# Designing a minibinder against RNA polymerase subunit sigma-24

The binder covered a largely hydrophobic surface formed by several helices of the target, edged with charged side chains and adjoined by a long, acidic loop. The target was RNA polymerase subunit sigma-24 from unclassified Elusimicrobiota, and the binder was a three-helix protein of 64 residues. All structures and binding outcomes were computed, not measured at the bench.

Target sequence: MNEQQVKECITSIISGNTDSYRFLVEEYKDSVYNLVFKFCGNFSDAEDITSEAFVRAYKNLHSYKPGMSFRNWLFSIAVNLARDILRKKKFKPGSLDVTMLLEESDVNIQFSDDADNPEEIVFNKEEKSALLGAIHALPEKYRVVIILRYMENMSFDEISVLLQKPLNSIKTWVSRAQKILSKKLGKV

Starting binder: DDDDDAFWSRLFDIIFNGDGSVSLEELLDMLKEILEEFDEGPDSFFGKLYERYERRLRRRRRRR

Predicted complex (target, then binder):
Amino acid sequence: MNEQQVKECITSIISGNTDSYRFLVEEYKDSVYNLVFKFCGNFSDAEDITSEAFVRAYKNLHSYKPGMSFRNWLFSIAVNLARDILRKKKFKPGSLDVTMLLEESDVNIQFSDDADNPEEIVFNKEEKSALLGAIHALPEKYRVVIILRYMENMSFDEISVLLQKPLNSIKTWVSRAQKILSKKLGKV
Amino acid sequence: DDDDDAFWSRLFDIIFNGDGSVSLEELLDMLKEILEEFDEGPDSFFGKLYERYERRLRRRRRRR
């Protein structure tokens, strides 16, 4: 669906054609799930948060302002739900199932053998797992901004709007997260 | 600061998106910069990567 079709769908739903909401769910469900899974690293939590995000989006659809993309508005709801769960569980370092992140991620990664392929540069499963593990060992706020910036490819401005935090705070948090990641990956 | 962001963005693309457009020489230059910037040794994650791909480059040059 293009942005005009999304706007028309929302207008139709608000006007009483509530069955049309299923088109928004089908359009965005995989994107929301993949986003949430990067934060949770847990299949069951990701499903629950994704379902709840669409319920809340439906209940608040009249509050959606077309100046923001519907995708980013929906993502803000999903990210906030995921953060609430991470805070309540007091996430412990090392308890994350990194293997599930590699299997359920939207990253199109082909695991290559350690074969000597001089024309292809691919990172092996162990290297990818080390980086994912370091990301998930980050404090919650730093993990959020790293995932949004480098795994969802959001600009600093988009992250600032999504999290409702000043742009300079987002830049500072990303810089601090980078230093923590380097330190964790540099374990000597 | 903007250089750090570009580096991490490129690194994530290579690791998770399988960007085959990165040459071996370019990857080694990137890894060298982060090792120097963060003062990391050869036993770090990036140090081990650097040595792995530097050996690949040496093998490729010997075959030519």

Each round made substitutions in the template, meaning the best design so far. Residues numbered above 100 belong to the target, and all others to the binder.

## Round 1: D5F+I14W

D5F+I14W was predicted to impair binding. In the binder's first helix, Asp5 had formed a salt bridge with target Arg149, hydrogen-bonded to Tyr150 and rested against Tyr150 and Phe156, while Ile14 lay against Phe123. The variant could not be placed reliably on the target. Lost polar bonds or crowding by the larger rings could have been responsible.

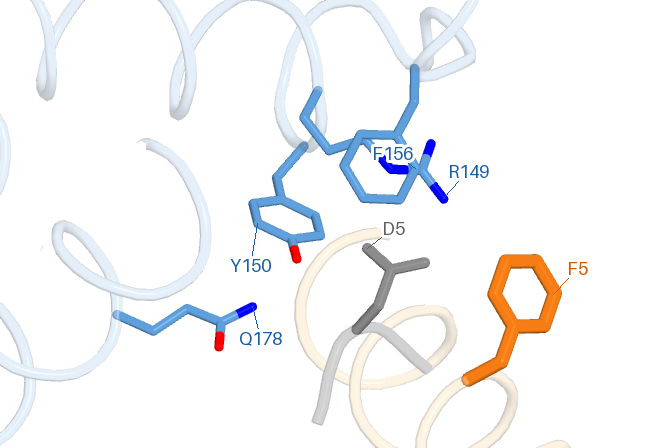
D5F is overlaid on the earlier pose, with the old side chain gray, the new one orange, and target Arg149, Tyr150, Phe156 and Gln178 blue. The close-ups each come from a single predicted structure, whose polar contacts are dashed; the text counts only contacts that most of the models share.

## Round 2: W8H+I15M

Predicted binding was impaired by W8H+I15M. On the first helix, Trp8 had spanned target Tyr150, Gln178 and Leu181, and Ile15 had met Phe123 and Leu131. Histidine is smaller and more polar than tryptophan, and methionine more flexible than isoleucine, so either might have loosened this packing. No dependable arrangement of the complex emerged to check that idea.

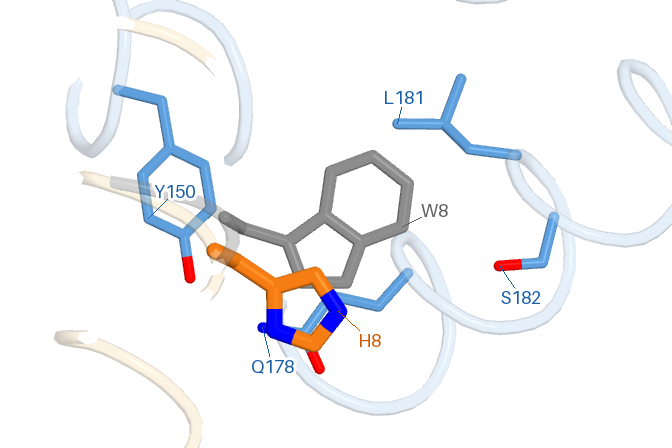
W8H is superimposed on the earlier pose beside target Tyr150, Gln178, Leu181 and Ser182.

## Round 3: D4E+D5N

D4E+D5N was predicted to impair binding severely. Binder Asp4 had only grazed target Gln178, whereas Asp5 had paired with Arg149. Asparagine keeps the size of aspartate but lacks its charge, making a lost salt bridge a plausible cause. The variant's placement was uncertain, however, and the two substitutions were not separated.

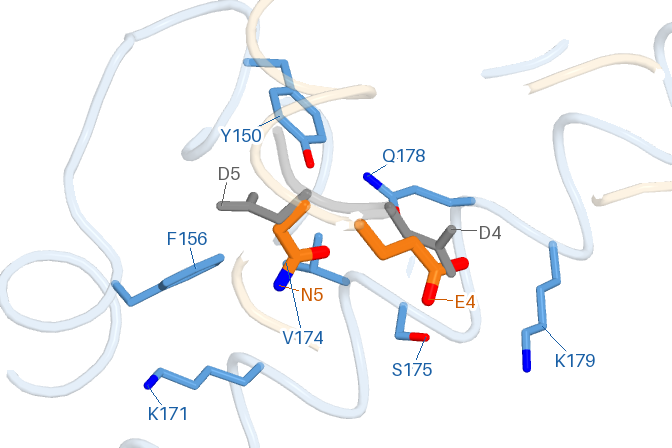
D4E+D5N is shown with target residues including Tyr150, Phe156, Lys171 and Gln178.

## Round 4: D13A+L49A

The pair D13A+L49A impaired binding in the prediction. Leu49, in the third helix, had packed against target Phe123 and Glu127, but alanine only just reached Glu127. Ala13 gave up a faint contact with Asn153. Although binder Phe12 gained packing against Ile146, removing leucine's hydrophobic bulk may have cost more.

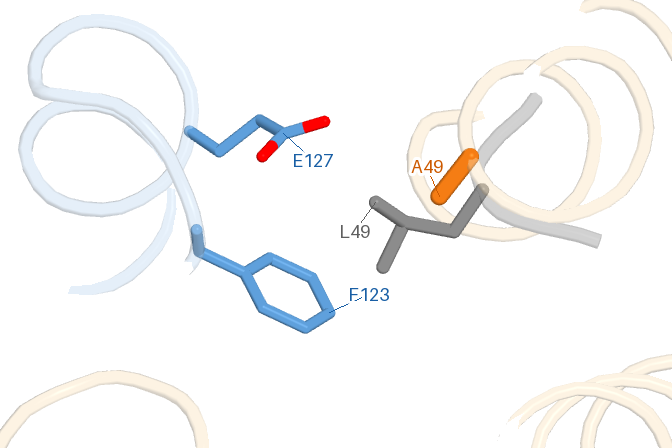
L49A appears next to target Phe123 and Glu127.

## Round 5: D4E+L27F

D4E+L27F left predicted binding about the same, and the starting design remained the template. In the second helix, Phe27 packed against target Phe111 and Phe123, where leucine had merely brushed Ile121 and Phe123. The backbone of binder Gly20 also gained a hydrogen bond to Ser112, yet these additions brought no net benefit. Glu4 stayed marginal at Gln178, and its apparent tolerance pointed toward D5N as the likelier problem in round 3.

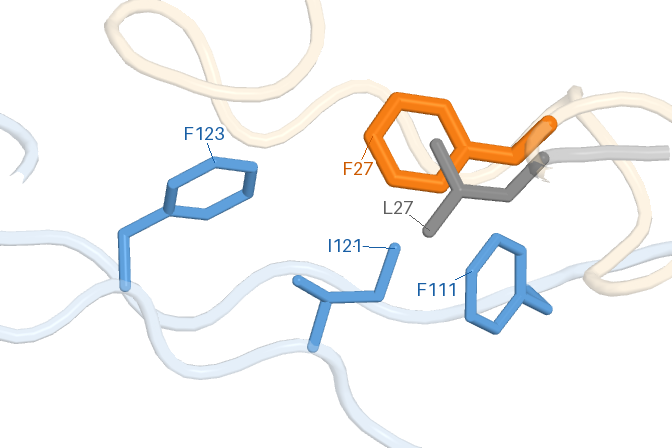
L27F is drawn with target Phe111, Ile121 and Phe123.

## Round 6: I34H+R52K

I34H+R52K was predicted to improve binding, and this design became the template. In the third helix, Lys52 kept arginine's salt bridge to target Glu127 and added a hydrogen bond to the Val122 backbone, linking a target helix and the neighboring loop. His34, in the second helix, lightly touched Ser182, where isoleucine had made no lasting contact. Either substitution could have supplied the gain.

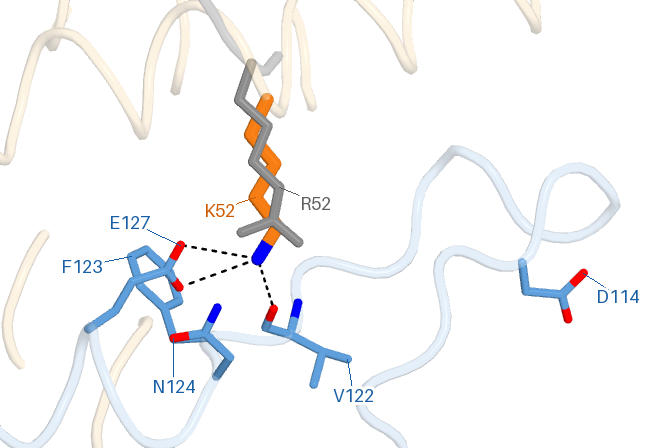
R52K is shown among target Asp114, Val122, Phe123, Asn124 and Glu127.

## Round 7: I14V+K52R

With I14V+K52R, predicted binding was essentially unchanged, so neither substitution was kept. The smaller Val14 still met target Ile121 and Phe123. The restored Arg52 made both the Glu127 salt bridge and the Val122 backbone bond. This suggested that either positive side chain could serve, and cautioned against crediting lysine alone for the previous gain.

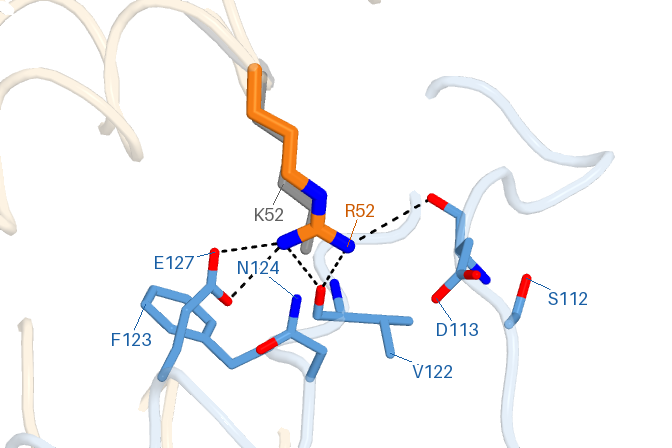
K52R is pictured with target residues including Asp113, Val122 and Glu127.

## Round 8: F12L+R60S

F12L+R60S made little difference to predicted binding and was not carried forward. Leu12, in the first helix, retained phenylalanine's contacts with target Leu131, Ile135 and Tyr150 but lost Met151. Near the binder's far end, Ser60 stayed against Pro118 and added packing and a hydrogen bond with Glu119.

Elsewhere, binder Trp8 picked up Leu131 as Phe16 released it, Leu11 reached Phe123, and Glu40 reached Gly186. Such repacking may have compensated for the smaller side chain at position 12.

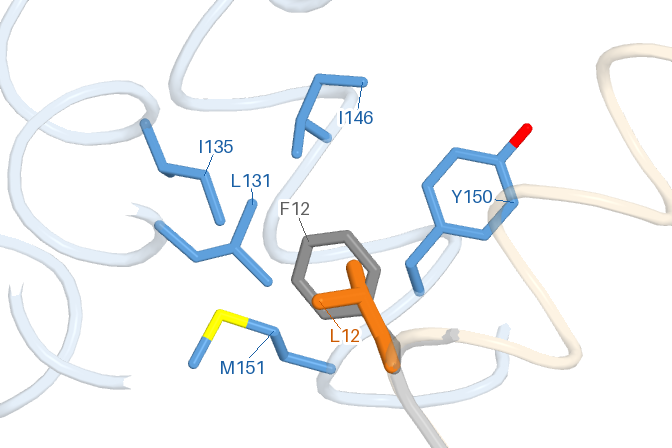
F12L is surrounded by target Leu131, Ile135, Ile146, Tyr150 and Met151.

## Round 9: E40Y+K48L

Binding was predicted to hold steady with E40Y+K48L, and the template stood. Glu40, in a binder loop, had skimmed target Ser182 and Gly186. Tyrosine packed against both and hydrogen-bonded to the side chain and backbone of Ser182, while binder Arg60 gained a salt bridge to Glu119. Position 48 had no stable target contact in either form. The contacts did not explain the lack of improvement.

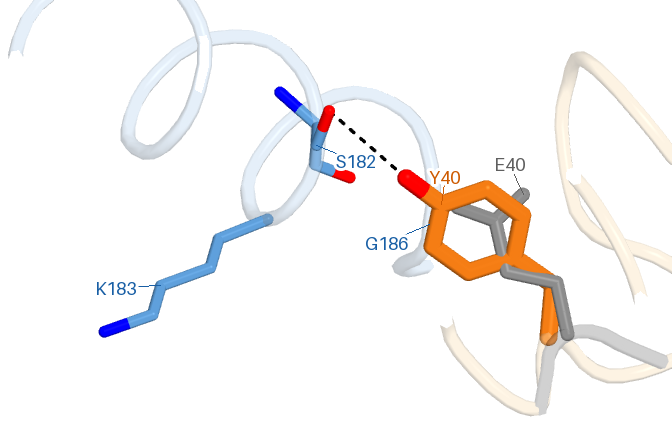
E40Y is displayed beside target Ser182, Lys183 and Gly186.

## Round 10: D5E+I15V

D5E+I15V was about neutral for predicted binding and was not adopted. Glu5 reproduced aspartate's interactions with target Arg149, Tyr150 and Phe156. Val15 kept the template's contacts with Phe123 and Lys128 and added Leu131. Set beside the phenylalanine and asparagine variants, this suggested that negative charge mattered more than exact length at position 5.

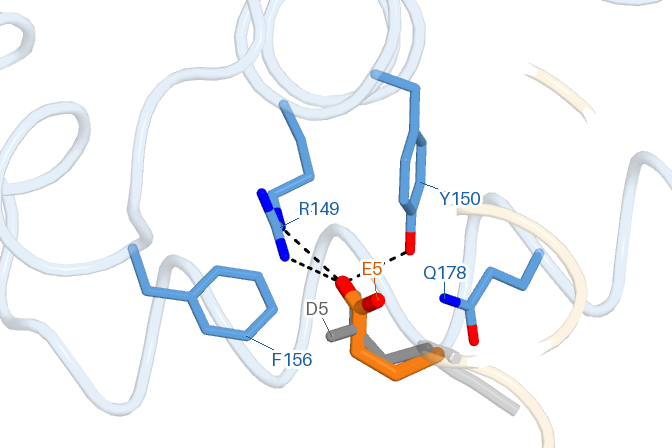
D5E is shown with target Arg149, Tyr150, Phe156 and Gln178.

## Round 11: I14V+F45W

I14V+F45W improved predicted binding, and both substitutions entered the template. At the start of the third helix, Phe45 had packed against target Glu127, Ala130 and Leu185. Tryptophan packed against Leu131 and Leu185, preserved the backbone-to-backbone hydrogen bond with Leu185, and added a bond to the Glu127 backbone.

Its larger ring carries an NH donor that phenylalanine lacks, which may suit a hydrophobic site with an available carbonyl. Val14 touched Phe123 but no longer Ile121. Since I14V had been part of a neutral pair in round 7, Trp45 was the likelier contributor, though it was not tested alone.

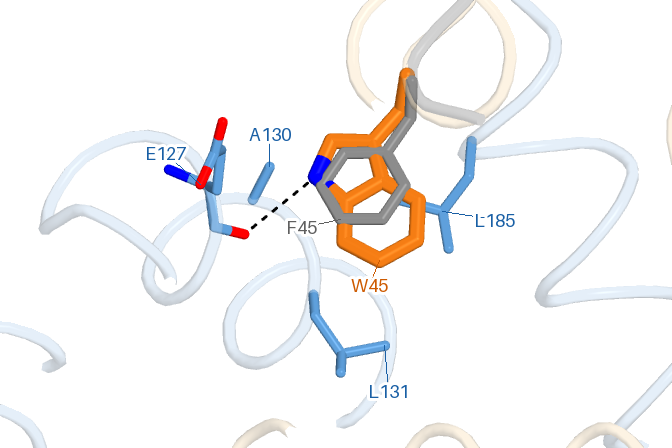
F45W appears among target Glu127, Ala130, Leu131 and Leu185.

## Round 12: D4L+W45T

A large impairment of binding was predicted for D4L+W45T. Thr45 lost tryptophan's packing and both hydrogen bonds, settling against target Ser182 as the binder shifted. Binder Ser44 left Gly186, Leu49 left Glu127, and Lys52 lost its Val122 bond. New contacts from Leu4 to Gln178 and Phe12 to Ile146 did not compensate. The spread of losses suggested that a large ring at position 45 helped seat the third helix.

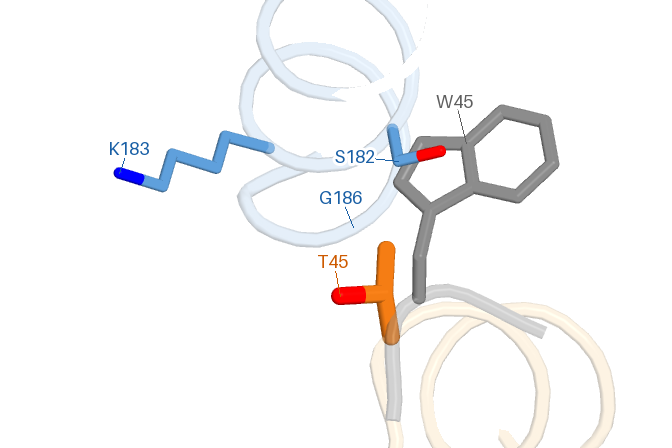
W45T is shown with the old binder overlaid on the new pose, near target Ser182, Lys183 and Gly186.

## Round 13: I15K+N17S

I15K+N17S was predicted to impair binding greatly. Ile15 had packed against target Phe123 and Lys128, whereas lysine made only glancing contact with Ser105 and Lys128. Ser17 brushed Asn153, where asparagine had lacked a steady partner, and binder Lys52 lost its Val122 bond. A likely explanation was that Lys15 sacrificed hydrophobic packing and brought like charges together, although N17S could have contributed.

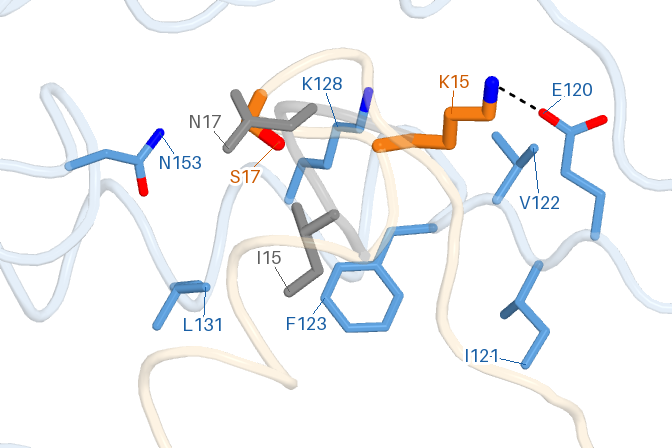
I15K+N17S is drawn with target residues including Phe123, Lys128, Leu131 and Asn153.

## Round 14: F38E+R59Q

Predicted binding hardly moved with F38E+R59Q, leaving the template as it was. In the second helix, glutamate reduced phenylalanine's packing against target Ser182 to a light touch. In the third, Gln59 lost arginine's already faint contact with Asp116. Both positions appeared peripheral, given that they tolerated changes of charge.

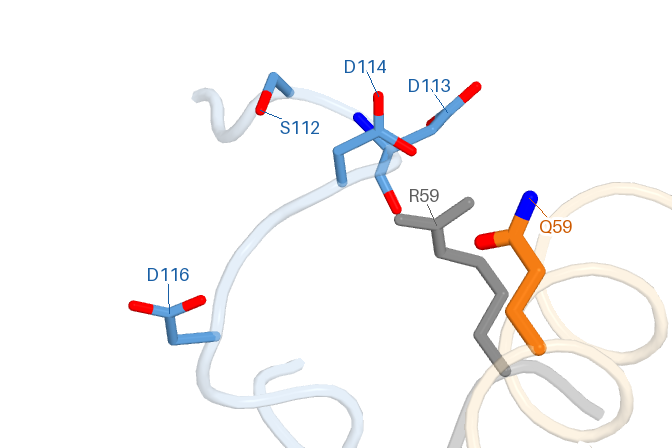
R59Q is pictured with target Ser112, Asp113, Asp114 and Asp116.

## Round 15: R56Q+R60L

R56Q+R60L gave no appreciable change in predicted binding and was set aside. Both positions faced the target's loop from the third helix. Gln56 kept arginine's hydrogen bond to the Glu120 backbone and added packing and a backbone bond at Pro118. Leu60 lay more fully against Pro118 and Glu119 than arginine had. The closer contact may have been worth little, or been offset by removing two positive charges near an acidic loop.

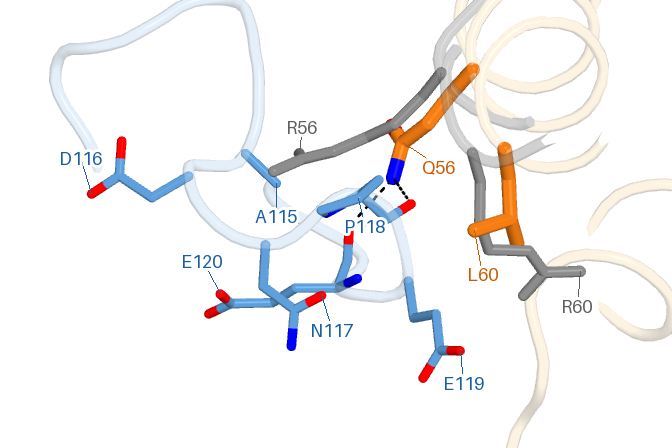
R56Q+R60L is shown along the target loop from Ala115 to Glu120.

## Round 16: Y53F+R56Q

Y53F+R56Q was predicted to improve binding, and both substitutions were kept. In the third helix, Tyr53 had packed against target Ile121 and hydrogen-bonded to the Val122 backbone. Phenylalanine gave up that bond but contacted both Ile121 and Phe123. Gln56 again bonded to the backbones of Pro118 and Glu120, and binder Lys52 gained packing against Glu127.

Removing the hydroxyl may have let the ring fit the loop's hydrophobic side chains better. However, R56Q had a different partner in round 15, so its share of the gain remained unresolved.

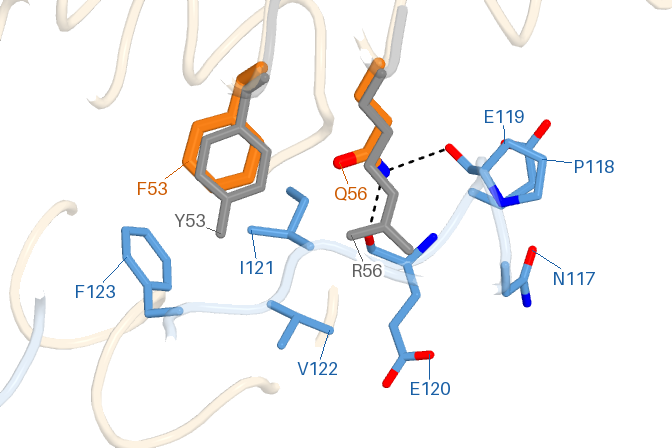
Y53F+R56Q is shown along the target loop from Asn117 to Phe123.

## The resulting design

The round 16 design was the best overall, carrying I14V+I34H+F45W+R52K+Y53F+R56Q. It was predicted to bind far better than the starting design, with a confidently modelled interface.

Final binder: DDDDDAFWSRLFDVIFNGDGSVSLEELLDMLKEHLEEFDEGPDSWFGKLYEKFERQLRRRRRRR

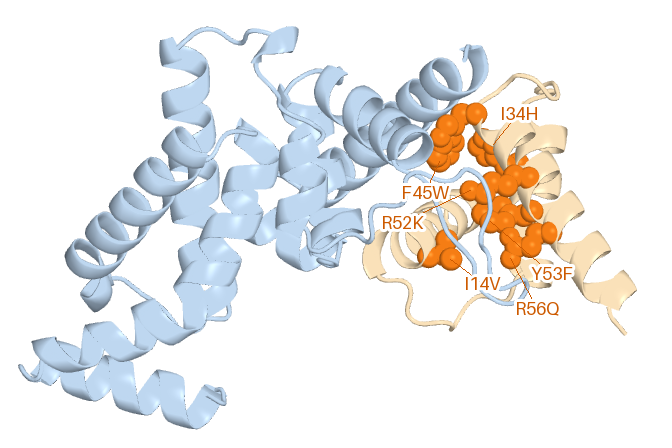
The whole final complex shows the target in pale blue and the binder in pale orange, with side chains that differ from the start as orange spheres.

## What this target wants from a binder

The predictions favored a hydrophobic center, with binder Trp8, Phe12, Ile15 and Phe16 covering the surface around target Phe123, Leu131, Tyr150 and Leu181. Leucine at 12 and valine at 14 or 15 were tolerated. On the third helix, they favored a large aromatic at 45, preferably tryptophan, against Leu131 and Leu185, with Leu49 and Phe53 gathered around Phe123.

Around that center, the favored designs had an acidic residue at 5 for target Arg149, lysine or arginine at 52 for Glu127, and a hydrogen-bond donor such as glutamine at 56 for the loop backbone.

The predictions disfavored designs with an uncharged residue at 5, lysine at 15, or smaller side chains at 8, 45 or 49. Extra contacts at 27, 40 and 60 brought no evident reward. Because substitutions came in pairs, these preferences for individual positions remain inferences.